Q: Only one residue in this target site is acidic: a glutamate on a helix, with nonpolar, polar and lysine side chains around it. The protein is a nucleotidyltransferase domain-containing protein from Cysteiniphilum, and the binder is a nanobody, a single antibody domain. Here are both chains, numbered sequentially from their first residues.
Target sequence: MLLRDKDHKLLVVLANNTIKTPCEIWVYGSRVDGSAHEASDLDLVIRSHDLKPLHTSELQAFKEAIQISNIPILVQVLDWARIPKVFHENILKRYAILKPLS
Starting nanobody: QVQLQESGGGLVEAGGSLRLSCLGSGLISNLIVMGWFRQAPGKEREFVASITVEIDDTNYADSVKGRFTISRDNAKNTVYLQMSSLKPEDTAVYYCAGYFAGIGLVWGQGTQVTVSS

Computed backbone of the complex, before any changes:
């Protein structure tokens, strides 16, 4: 995936400190399909270990921490459990793991 | 609880320097990321600089790179913004904001910086 190592580490630190539910975070979209450039959005989806919806406070906390850090790209964050199954099928065609299950 | 208090603002001539301070009180050991933001009259609040404590990572807006430096003094529970080579375009109210584990997002009250030509 096209992502600076410094930004990868930052996102993992922010996730570990805001989302307490065990989860995996995937990158999908242009940064994994070869069409991205440095200014492209970073598309993230969070998958809790039981694939149940995260509490909205955890998702919001992660987004707020990202905002304060102002990583130099637009980060879009979805909850796997809150998006339609057709979207799951599209993501499963191509993704990369940003944060493994922990 | 955490409260943030900015200081160090004022009037300065173009080319000059100022050091802003953001003093935290309360459970500041939970600080995850701290940022400086600014808002000029008639404009939206914009990002200036941030520091992420665990990894000592900093980010800067392009407009301030090379002129501003964010730093932290753990012993004094203070985050600083050293501003150098100031321009009239840097005139704004400057806010510090931090995300604290277990508490959430906290904003300071703001401090005015005015850069005269």
């Amino acid at each position: 995936m096209l992502l600076r190592d410094k930004d990868h580490k930052l996102l993992v630190v922010l996730a570990n400190n805001t989302i307490k539910t065990p989860c995996e975070i995937w990158v999908y979209g242009s940064r994994v399909d070869g069409s991205a450039h440095e200014a492209s959005d970073l598309d993230l989806v969070i998958r809790s270990h039981d694939l149940k919806p995260l509490h909205t406070s955890e998702l919001q906390a992660f987004k707020e921490a990202i905002q304060i850090s102002n990583i130099p790209i637009l980060v879009q964050v979805l909850d796997w459990a809150r998006i339609p199954k057709v979207f799951h099928e599209n993501i499963l065609k191509r993704y990369a793991i940003l944060k493994p299950l922990s | 609880q955490v409260q943030l208090q900015e200081s160090g603002g004022g009037l300065v001539e173009a080319g000059g320097s100022l050091r802003l301070s953001c003093l935290g009180s309360g459970l500041i050991s939970n600080l995850i990321v701290m940022g400086w933001f600014r808002q000029a009259p008639g404009k939206e609040r914009e990002f200036v600089a941030s520091i992420t404590v665990e990894i000592d990572d900093t980010n800067y807006a392009d407009s301030v790179k090379g002129r501003f430096t964010i730093s932290r003094d753990n012993a004094k529970n203070t985050v600083y913004l050293q501003m150098s080579s100031l321009k009239p375009e840097d005139t704004a109210v400057y806010y510090c904001a931090g995300y604290f584990a277990g508490i959430g997002l906290v904003w300071g009250q703001g401090t005015q910086v005015t850069v005269s030509s």
What does the nanobody touch at the outset?

A: The structures and the binding outcomes described here are all computed, not measured in a laboratory. In the starting model, the target's glutamate is Glu64, and the binder's Tyr99, in CDR3, rests on it as well as on Thr18 and Ala61. Leu105, also in CDR3, rests on target Ile68. CDR1 contributes Ile32, against target Asn17, and Val33, against Ala65, Ile68 and Ser69. CDR2 covers the other end of the site: Glu54 hydrogen-bonds to Asn17, Ile55 sits on Lys9, Leu10 and Val13, and Asp57 forms a salt bridge with Lys6. This design is the reference for the first comparison.

Q: Take Leu105 first. What does L105F do to its contact with Ile68?

A: The variant ranks lower than the reference, which stays in place. The model does not settle on a reliable placement for Phe105, so there are no new contacts to read. Phenylalanine is bulkier and more rigid than leucine, so a poorer fit is possible, but the contacts cannot confirm it.

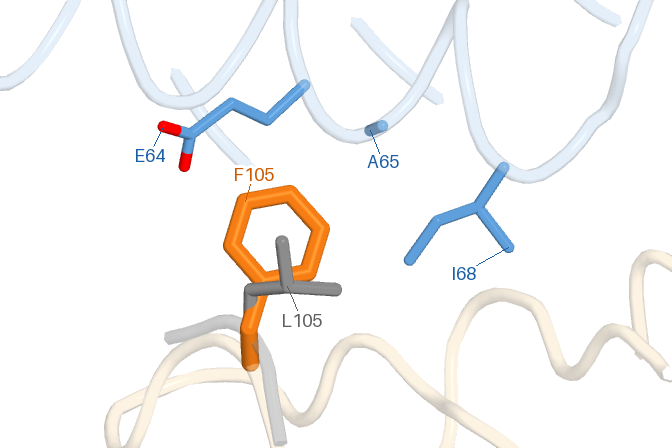
L105F in close-up, with the old side chain in gray, the new one in orange, and target residues Glu64, Ala65 and Ile68 in blue. Here and below, any dashes link polar atoms that lie close in one sampled model; the description keeps to bonds found in a majority of the models.

Q: Next is a pair in CDR3, A97M + L105N. Ala97 only grazes Ile68, while Leu105 rests on it. How does the double variant fare?

A: It underperforms the reference in silico, so neither mutation is kept. Neither new side chain is placed with confidence. Asparagine does replace a nonpolar contact with a polar group, which may suit Ile68 poorly, but the two changes came together and the blame cannot be divided.

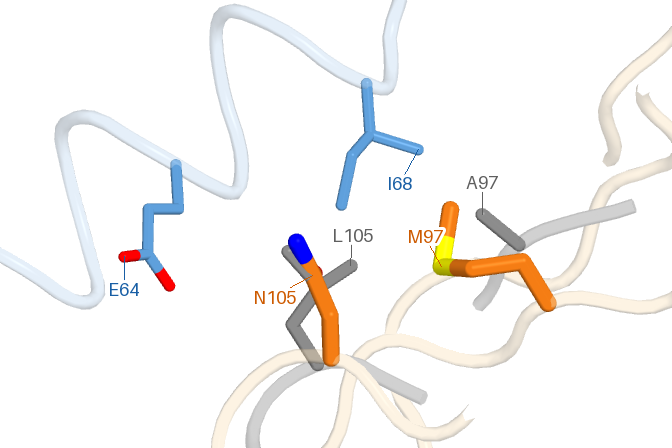
A97M + L105N in close-up beside target residues Glu64 and Ile68.

Q: Now CDR1. Ile32 lies against target Asn17. What follows from I32V?

A: Predicted binding is stronger, and Val32 is carried into the new reference. Valine keeps the contact with Asn17, while Tyr99 loses its contact with Glu64. Valine is slightly smaller than isoleucine, so it may simply sit more comfortably here.

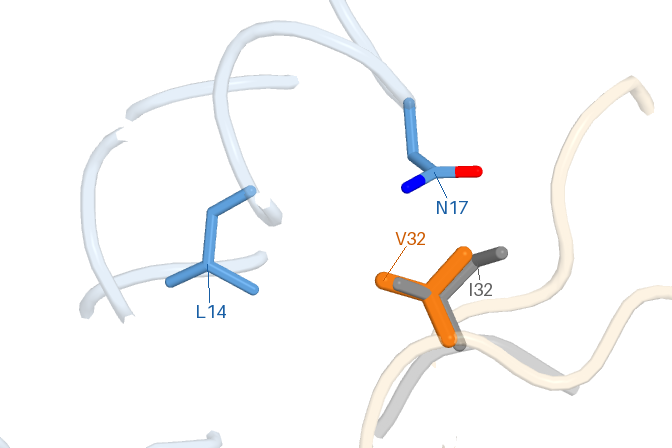
I32V in close-up beside target residues Leu14 and Asn17.

Q: In CDR2, the side chain of Asn59 hydrogen-bonds to the backbone of target Ser69. What if it is lengthened by N59Q?

A: The variant ranks level with the reference, which is unchanged. Gln59 loses that hydrogen bond and makes only light contacts, spread over Lys6, Asp7, Leu10, Ser69, Asn70 and Pro72. Perhaps the many slight contacts offset the lost bond; the model does not settle the point.

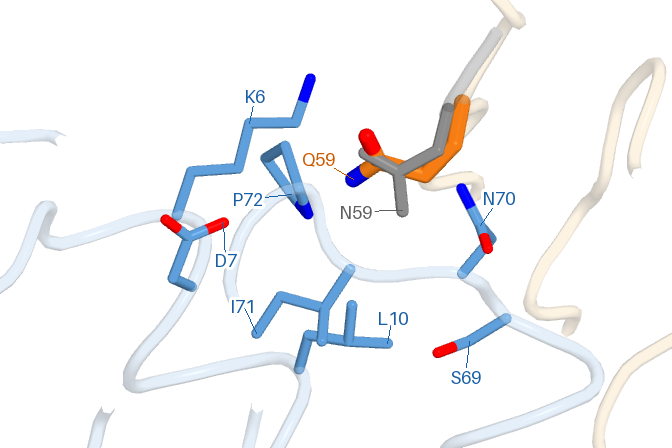
N59Q in close-up beside target residues Lys6, Asp7, Leu10, Ser69, Asn70, Ile71 and Pro72.

Q: Position 32 again. The reference has Val32 against Asn17. What does V32L do?

A: Predicted binding is far weaker, and Val32 stays. Leu32 has no dependable placement in the model. Valine and isoleucine both branch right beside the backbone, whereas leucine branches one carbon farther out, so side-chain shape may matter here as well as size.

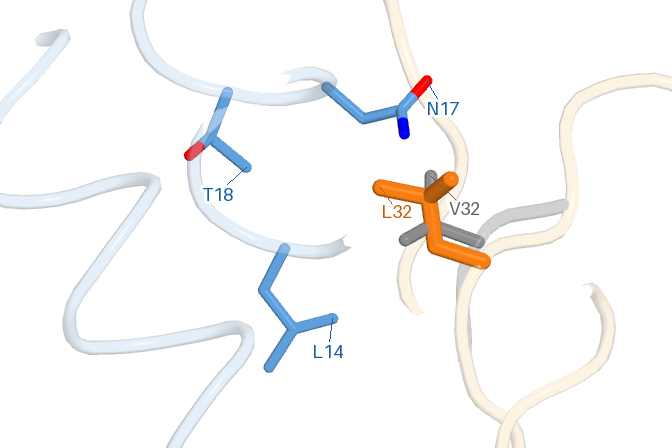
V32L in close-up beside target residues Leu14, Asn17 and Thr18.

Q: Tyr99, in CDR3, now rests on target Thr18 and Ala61. With Glu64 nearby, what does Y99R bring?

A: Arg99 does form a salt bridge with Glu64, and it touches Ala61 and Ala65, yet the variant ranks lower and the reference keeps Tyr99. Asn59 also gains a hydrogen bond to Lys6. The likely cost is placing a charged side chain against the nonpolar alanines, a cost the salt bridge does not appear to repay.

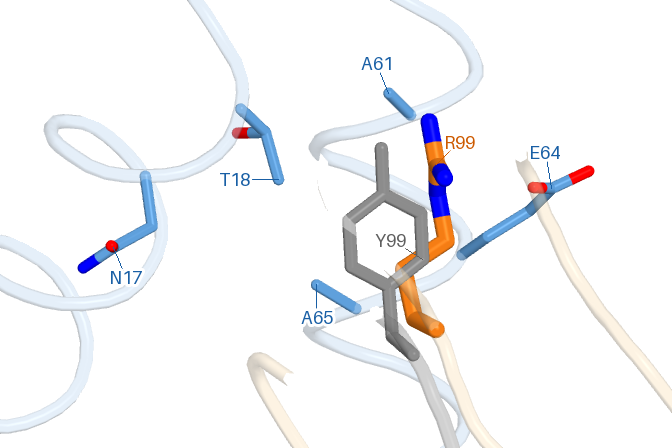
Y99R in close-up beside target residues Asn17, Thr18, Ala61, Glu64 and Ala65.

Q: And if the same tyrosine, with its contacts to Thr18 and Ala61, is replaced through Y99L?

A: This variant outperforms the reference in silico, and Leu99 is carried forward. Leucine gives up both of those contacts and settles on Ala65 instead. A wholly nonpolar side chain probably matches an alanine surface better than tyrosine, with its polar hydroxyl, or charged arginine.

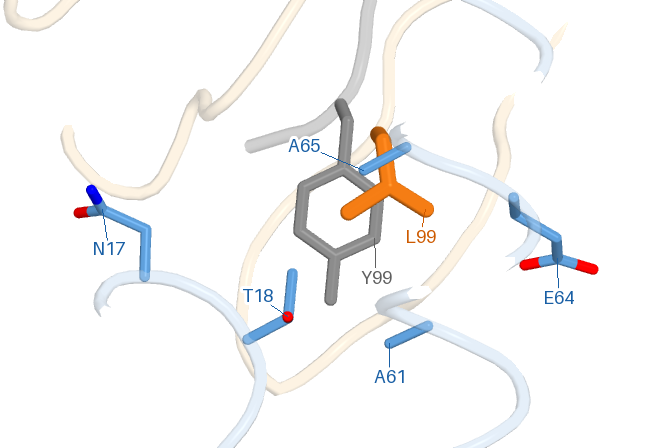
Y99L in close-up beside target residues Asn17, Thr18, Ala61, Glu64 and Ala65.

Q: Val33, in CDR1, sits against target Ala65, Ile68 and Ser69. What happens with V33M?

A: The variant ranks far below the reference, so Val33 remains. The model gives no trustworthy position for Met33. Methionine is longer and more flexible than valine, and there may be little room for that extra length, though no contacts are available to show it.

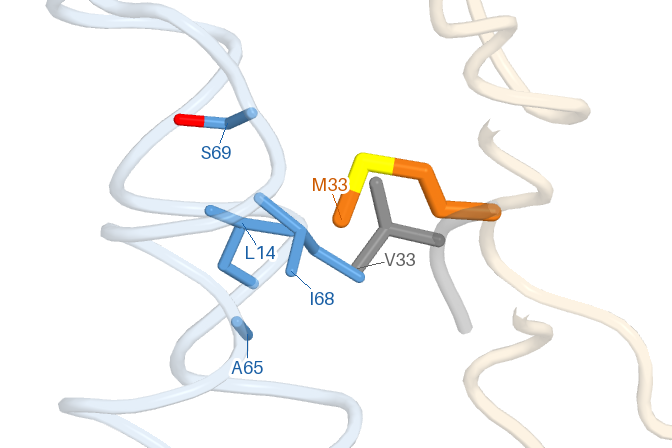
V33M in close-up beside target residues Leu14, Ala65, Ile68 and Ser69.

Q: Turn to Asp57 in CDR2. In the current reference it makes only slight contact with target Lys6 and Leu10. What does D57T change?

A: There is no real change in predicted binding, and Asp57 stays in the reference. Thr57 makes a fuller contact with Lys6 but cannot offer a negative charge. Since the aspartate's contact was already slight, losing its charge may cost little.

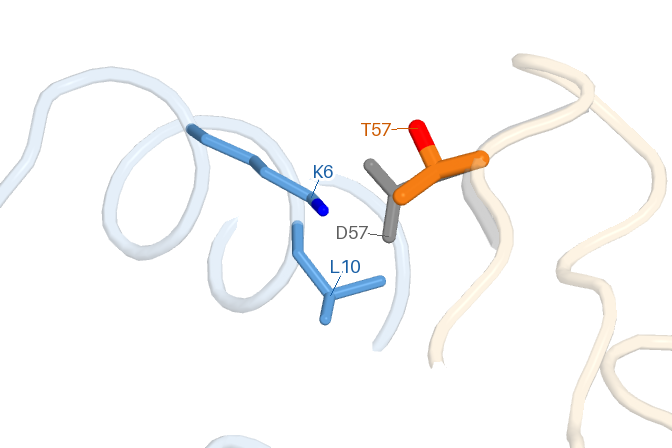
D57T in close-up beside target residues Lys6 and Leu10.

Q: Position 105 returns. Leu105 now touches Glu64 as well as Ile68. What does L105N do on its own?

A: It matches the reference without passing it, so Leu105 is kept. The side chain of Asn105 hydrogen-bonds to Glu64 and to the backbone of Ala61, and it still touches Glu64 and Ile68. Asp57, Ala97 and Leu99 gain contacts with Lys6, Ile68 and Asn17 respectively. Against that, Val33 loses Ala65, Glu54 loses its hydrogen bond to Asn17, and Ile55 loses Val13. The new polar contacts are probably offset by those losses.

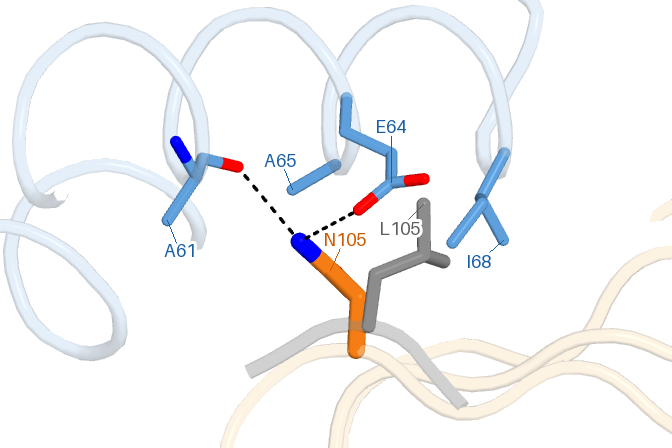
L105N in close-up beside target residues Ala61, Glu64, Ala65 and Ile68, with the old binder laid onto the new pose.

Q: Back to Asp57 and its slight contact with Lys6 and Leu10. What about D57Q?

A: Predicted binding is stronger, and Gln57 joins the reference. Its side chain hydrogen-bonds to the backbone of Lys6 and also rests on that residue, while the backbone hydrogen bond from Thr58 to Lys6 disappears. Glutamine is longer than aspartate or threonine and carries no charge, which may let it make this contact.

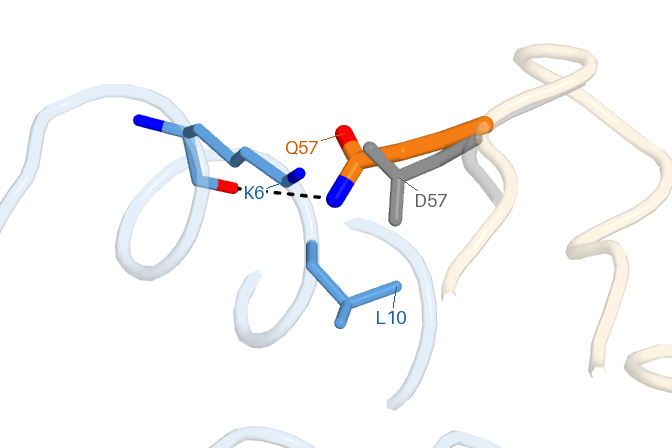
D57Q in close-up beside target residues Lys6 and Leu10.

Q: Now a pair, M34V + L105R. Met34, in CDR1, makes a faint contact with Ile68; Leu105 touches Glu64 and Ile68. What is the result?

A: The double variant ranks higher, and both mutations enter the reference. Val34 still makes only a faint contact with Ile68. Arg105 forms a salt bridge with Glu64 and a hydrogen bond to Gln67, its backbone hydrogen-bonds to Glu64, and it keeps touching Glu64 and Ile68. Phe37, in the framework, loses its contact with Ile68. Pairing opposite charges is a plausible source of the gain, but M34V was never tested apart from L105R.

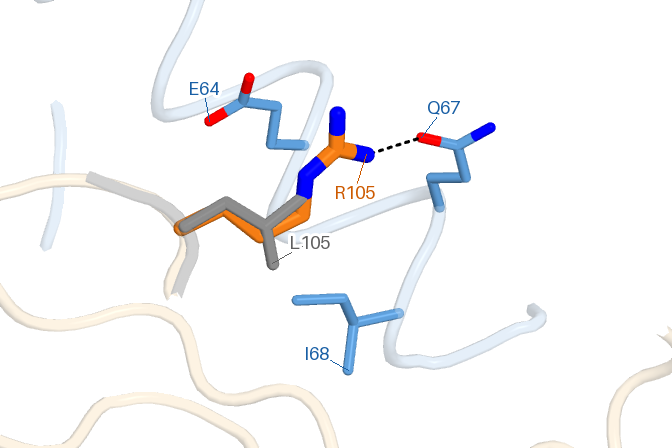
L105R in close-up beside target residues Glu64, Gln67 and Ile68.

Q: Another pair is I55V + R105V. Ile55 covers Lys9, Leu10 and Val13, and Arg105 holds the Glu64, Gln67 and Ile68 contacts just described. What do two valines do?

A: The variant falls far behind the reference, which keeps Ile55 and Arg105. Val55 touches only Lys9, and Val105 only Ile68. Elsewhere, Val33 loses Ala65, Glu54 loses its hydrogen bond to Asn17, and Leu99 moves from Ala65 to Thr18. Valine is smaller than isoleucine and cannot replace arginine's charge, so both changes may hurt, but their shares cannot be separated.

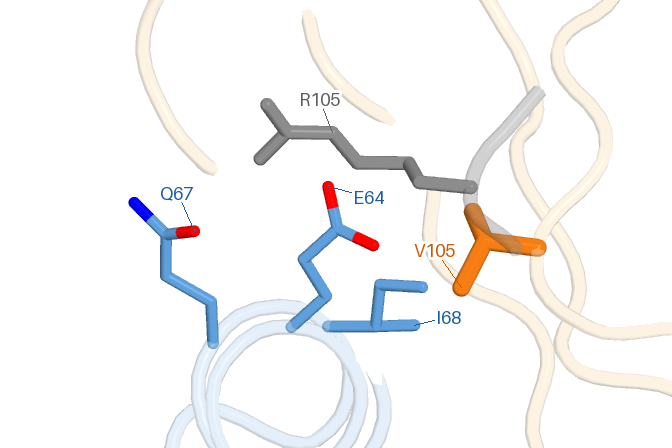
R105V in close-up beside target residues Glu64, Gln67 and Ile68.

Q: What of V34Y + Q57E? Val34 has its faint contact with Ile68, and Gln57 its hydrogen bond to the Lys6 backbone.

A: Predicted binding is much weaker, and the reference does not change. Glu57 forms a salt bridge with Lys6 and rests on it, but the hydrogen bond to the Lys6 backbone is gone. Tyr34 touches Ile68 as faintly as before, and Val33 loses Leu14. Tyrosine is much larger than valine and may disturb its surroundings; still, the pair does not show which mutation does the damage.

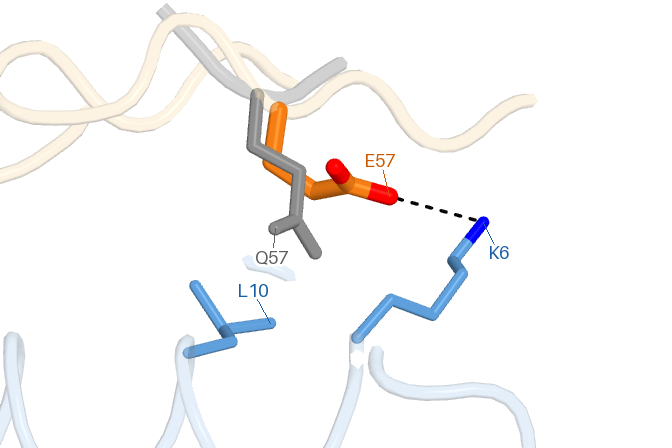
Q57E in close-up beside target residues Lys6 and Leu10.

Q: Glu54, in CDR2, touches Val13 and hydrogen-bonds to Asn17. How does E54W compare?

A: It ranks far lower, so Glu54 stays. Trp54 rests on Asn17 but loses both the hydrogen bond and the contact with Val13, and Ile55 no longer touches Lys9. A large aromatic ring is probably a poor substitute for a smaller side chain that can hydrogen-bond to a polar asparagine.

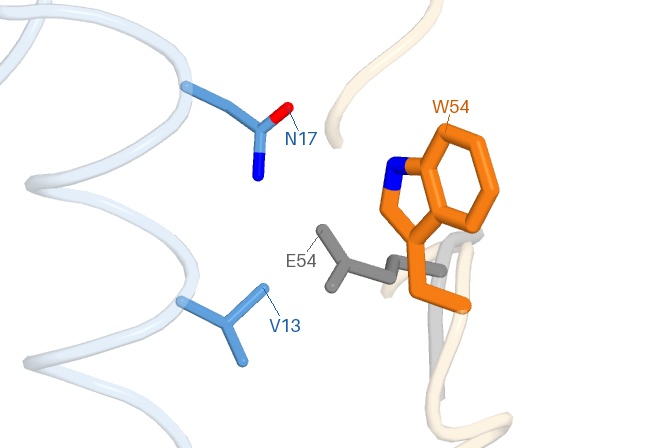
E54W in close-up beside target residues Val13 and Asn17.

Q: Ile28, in CDR1, has no lasting contact with the target. Does I28T matter?

A: The two designs are about even in predicted binding, and Ile28 is retained. Thr28 has no lasting target contact either, so a swap from nonpolar to polar probably has little to act on at this interface.

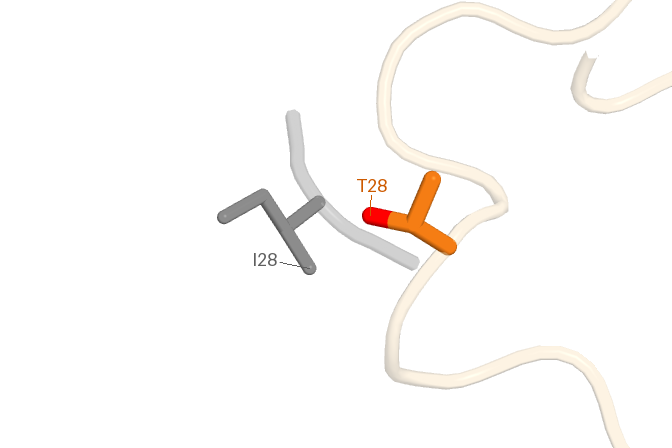
I28T in close-up, with the old binder laid onto the new pose and no target residue close enough to be drawn.

Q: Gly104 sits next to Arg105 in CDR3 and only brushes Glu64. What does G104K do?

A: The variant underperforms the reference by a wide margin, and Gly104 remains. Lys104 touches Glu64 no more firmly than glycine did, while Arg105 loses its salt bridge with that residue. Leu99 gains a contact with Ala61. A bulky, positively charged neighbor may interfere with Arg105, which would fit the lost salt bridge.

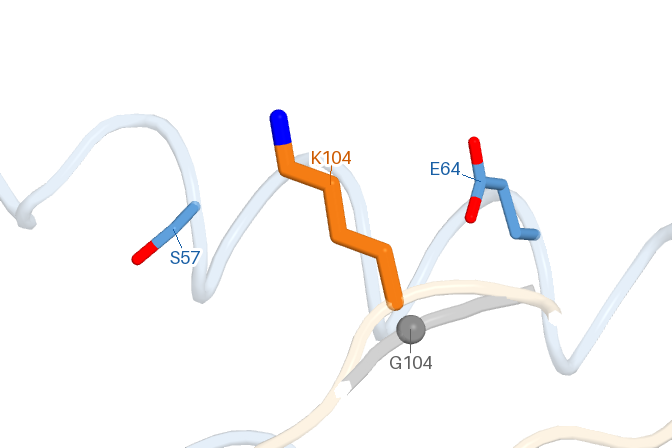
G104K in close-up beside target residues Ser57 and Glu64.

Q: Leu99 rests on Ala65. What does L99R do now that Arg105 is in the reference?

A: Predicted binding drops sharply, and Leu99 is kept. The model gives no reliable placement for Arg99. As with the earlier arginine at this position, a charge probably suits the nonpolar alanine surface badly, and here it would also join a second arginine in the same loop.

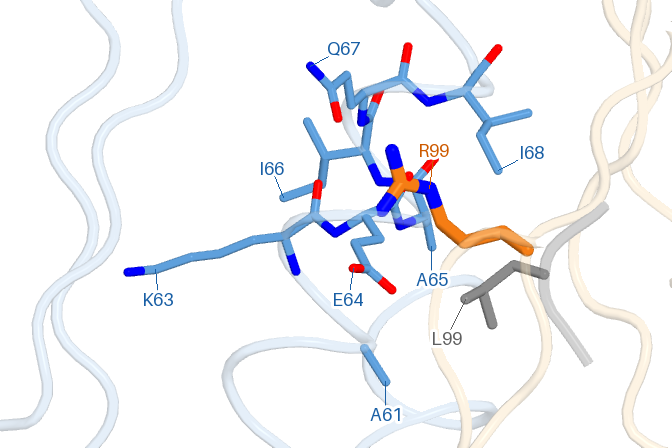
L99R in close-up beside target residues Ala61, Lys63, Glu64, Ala65, Ile66, Gln67 and Ile68, with the variant laid onto the earlier design's pose.

Q: Which design finishes as the best?

A: The last reference does, carrying I32V + M34V + D57Q + Y99L + L105R. It ranks far higher than the starting nanobody, though its modelled interface earns only moderate confidence, and whether it binds in reality is unknown.
Final nanobody: QVQLQESGGGLVEAGGSLRLSCLGSGLISNLVVVGWFRQAPGKEREFVASITVEIDQTNYADSVKGRFTISRDNAKNTVYLQMSSLKPEDTAVYYCAGLFAGIGRVWGQGTQVTVSS

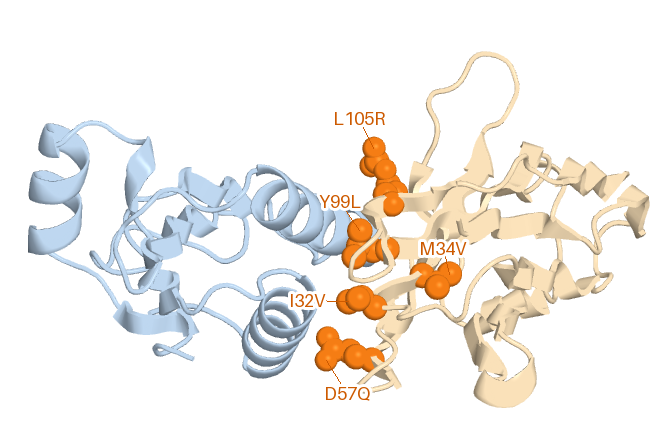
The whole final complex, with the target in pale blue, the binder in pale orange, and the side chains that differ from the start as orange spheres.

Q: What, then, does this target want from a binder?

A: The predictions favor compact, nonpolar side chains where CDR1 and CDR3 meet the helices. Valine does best at position 32, against Asn17, and leucine there is far worse. Val33 serves Leu14, Ala65, Ile68 and Ser69, and methionine is a poor replacement. At position 99, leucine beside Ala65 outranks tyrosine, and arginine ranks lower in both tests, even when it reaches Glu64.

Glu64 seems better met from position 105. Arginine there makes the charge pairing and also reaches Gln67, although it arrived with M34V and was removed alongside I55V, so its own share is unproven. Phenylalanine ranks lower at 105, and asparagine alone merely holds level. Keeping Gly104 small beside Arg105 is also favored.

In CDR2, the predictions favor Glu54 for Asn17 and a long, neutral glutamine at position 57 for the Lys6 backbone. Aspartate and threonine are about equal there, both below glutamine; glutamate was tried only with V34Y, so its failure is not clearly its own. Ile55 covers Lys9, Leu10 and Val13 and looks worth keeping, with the same caution about a paired test. Positions 28 and 59 tolerate the single changes tried.

What to avoid, on these predictions, is bulk at 33 or 54, charge at 99, and a lysine at 104. A new salt bridge or hydrogen bond is not enough by itself: it has to come without giving up the contacts around it.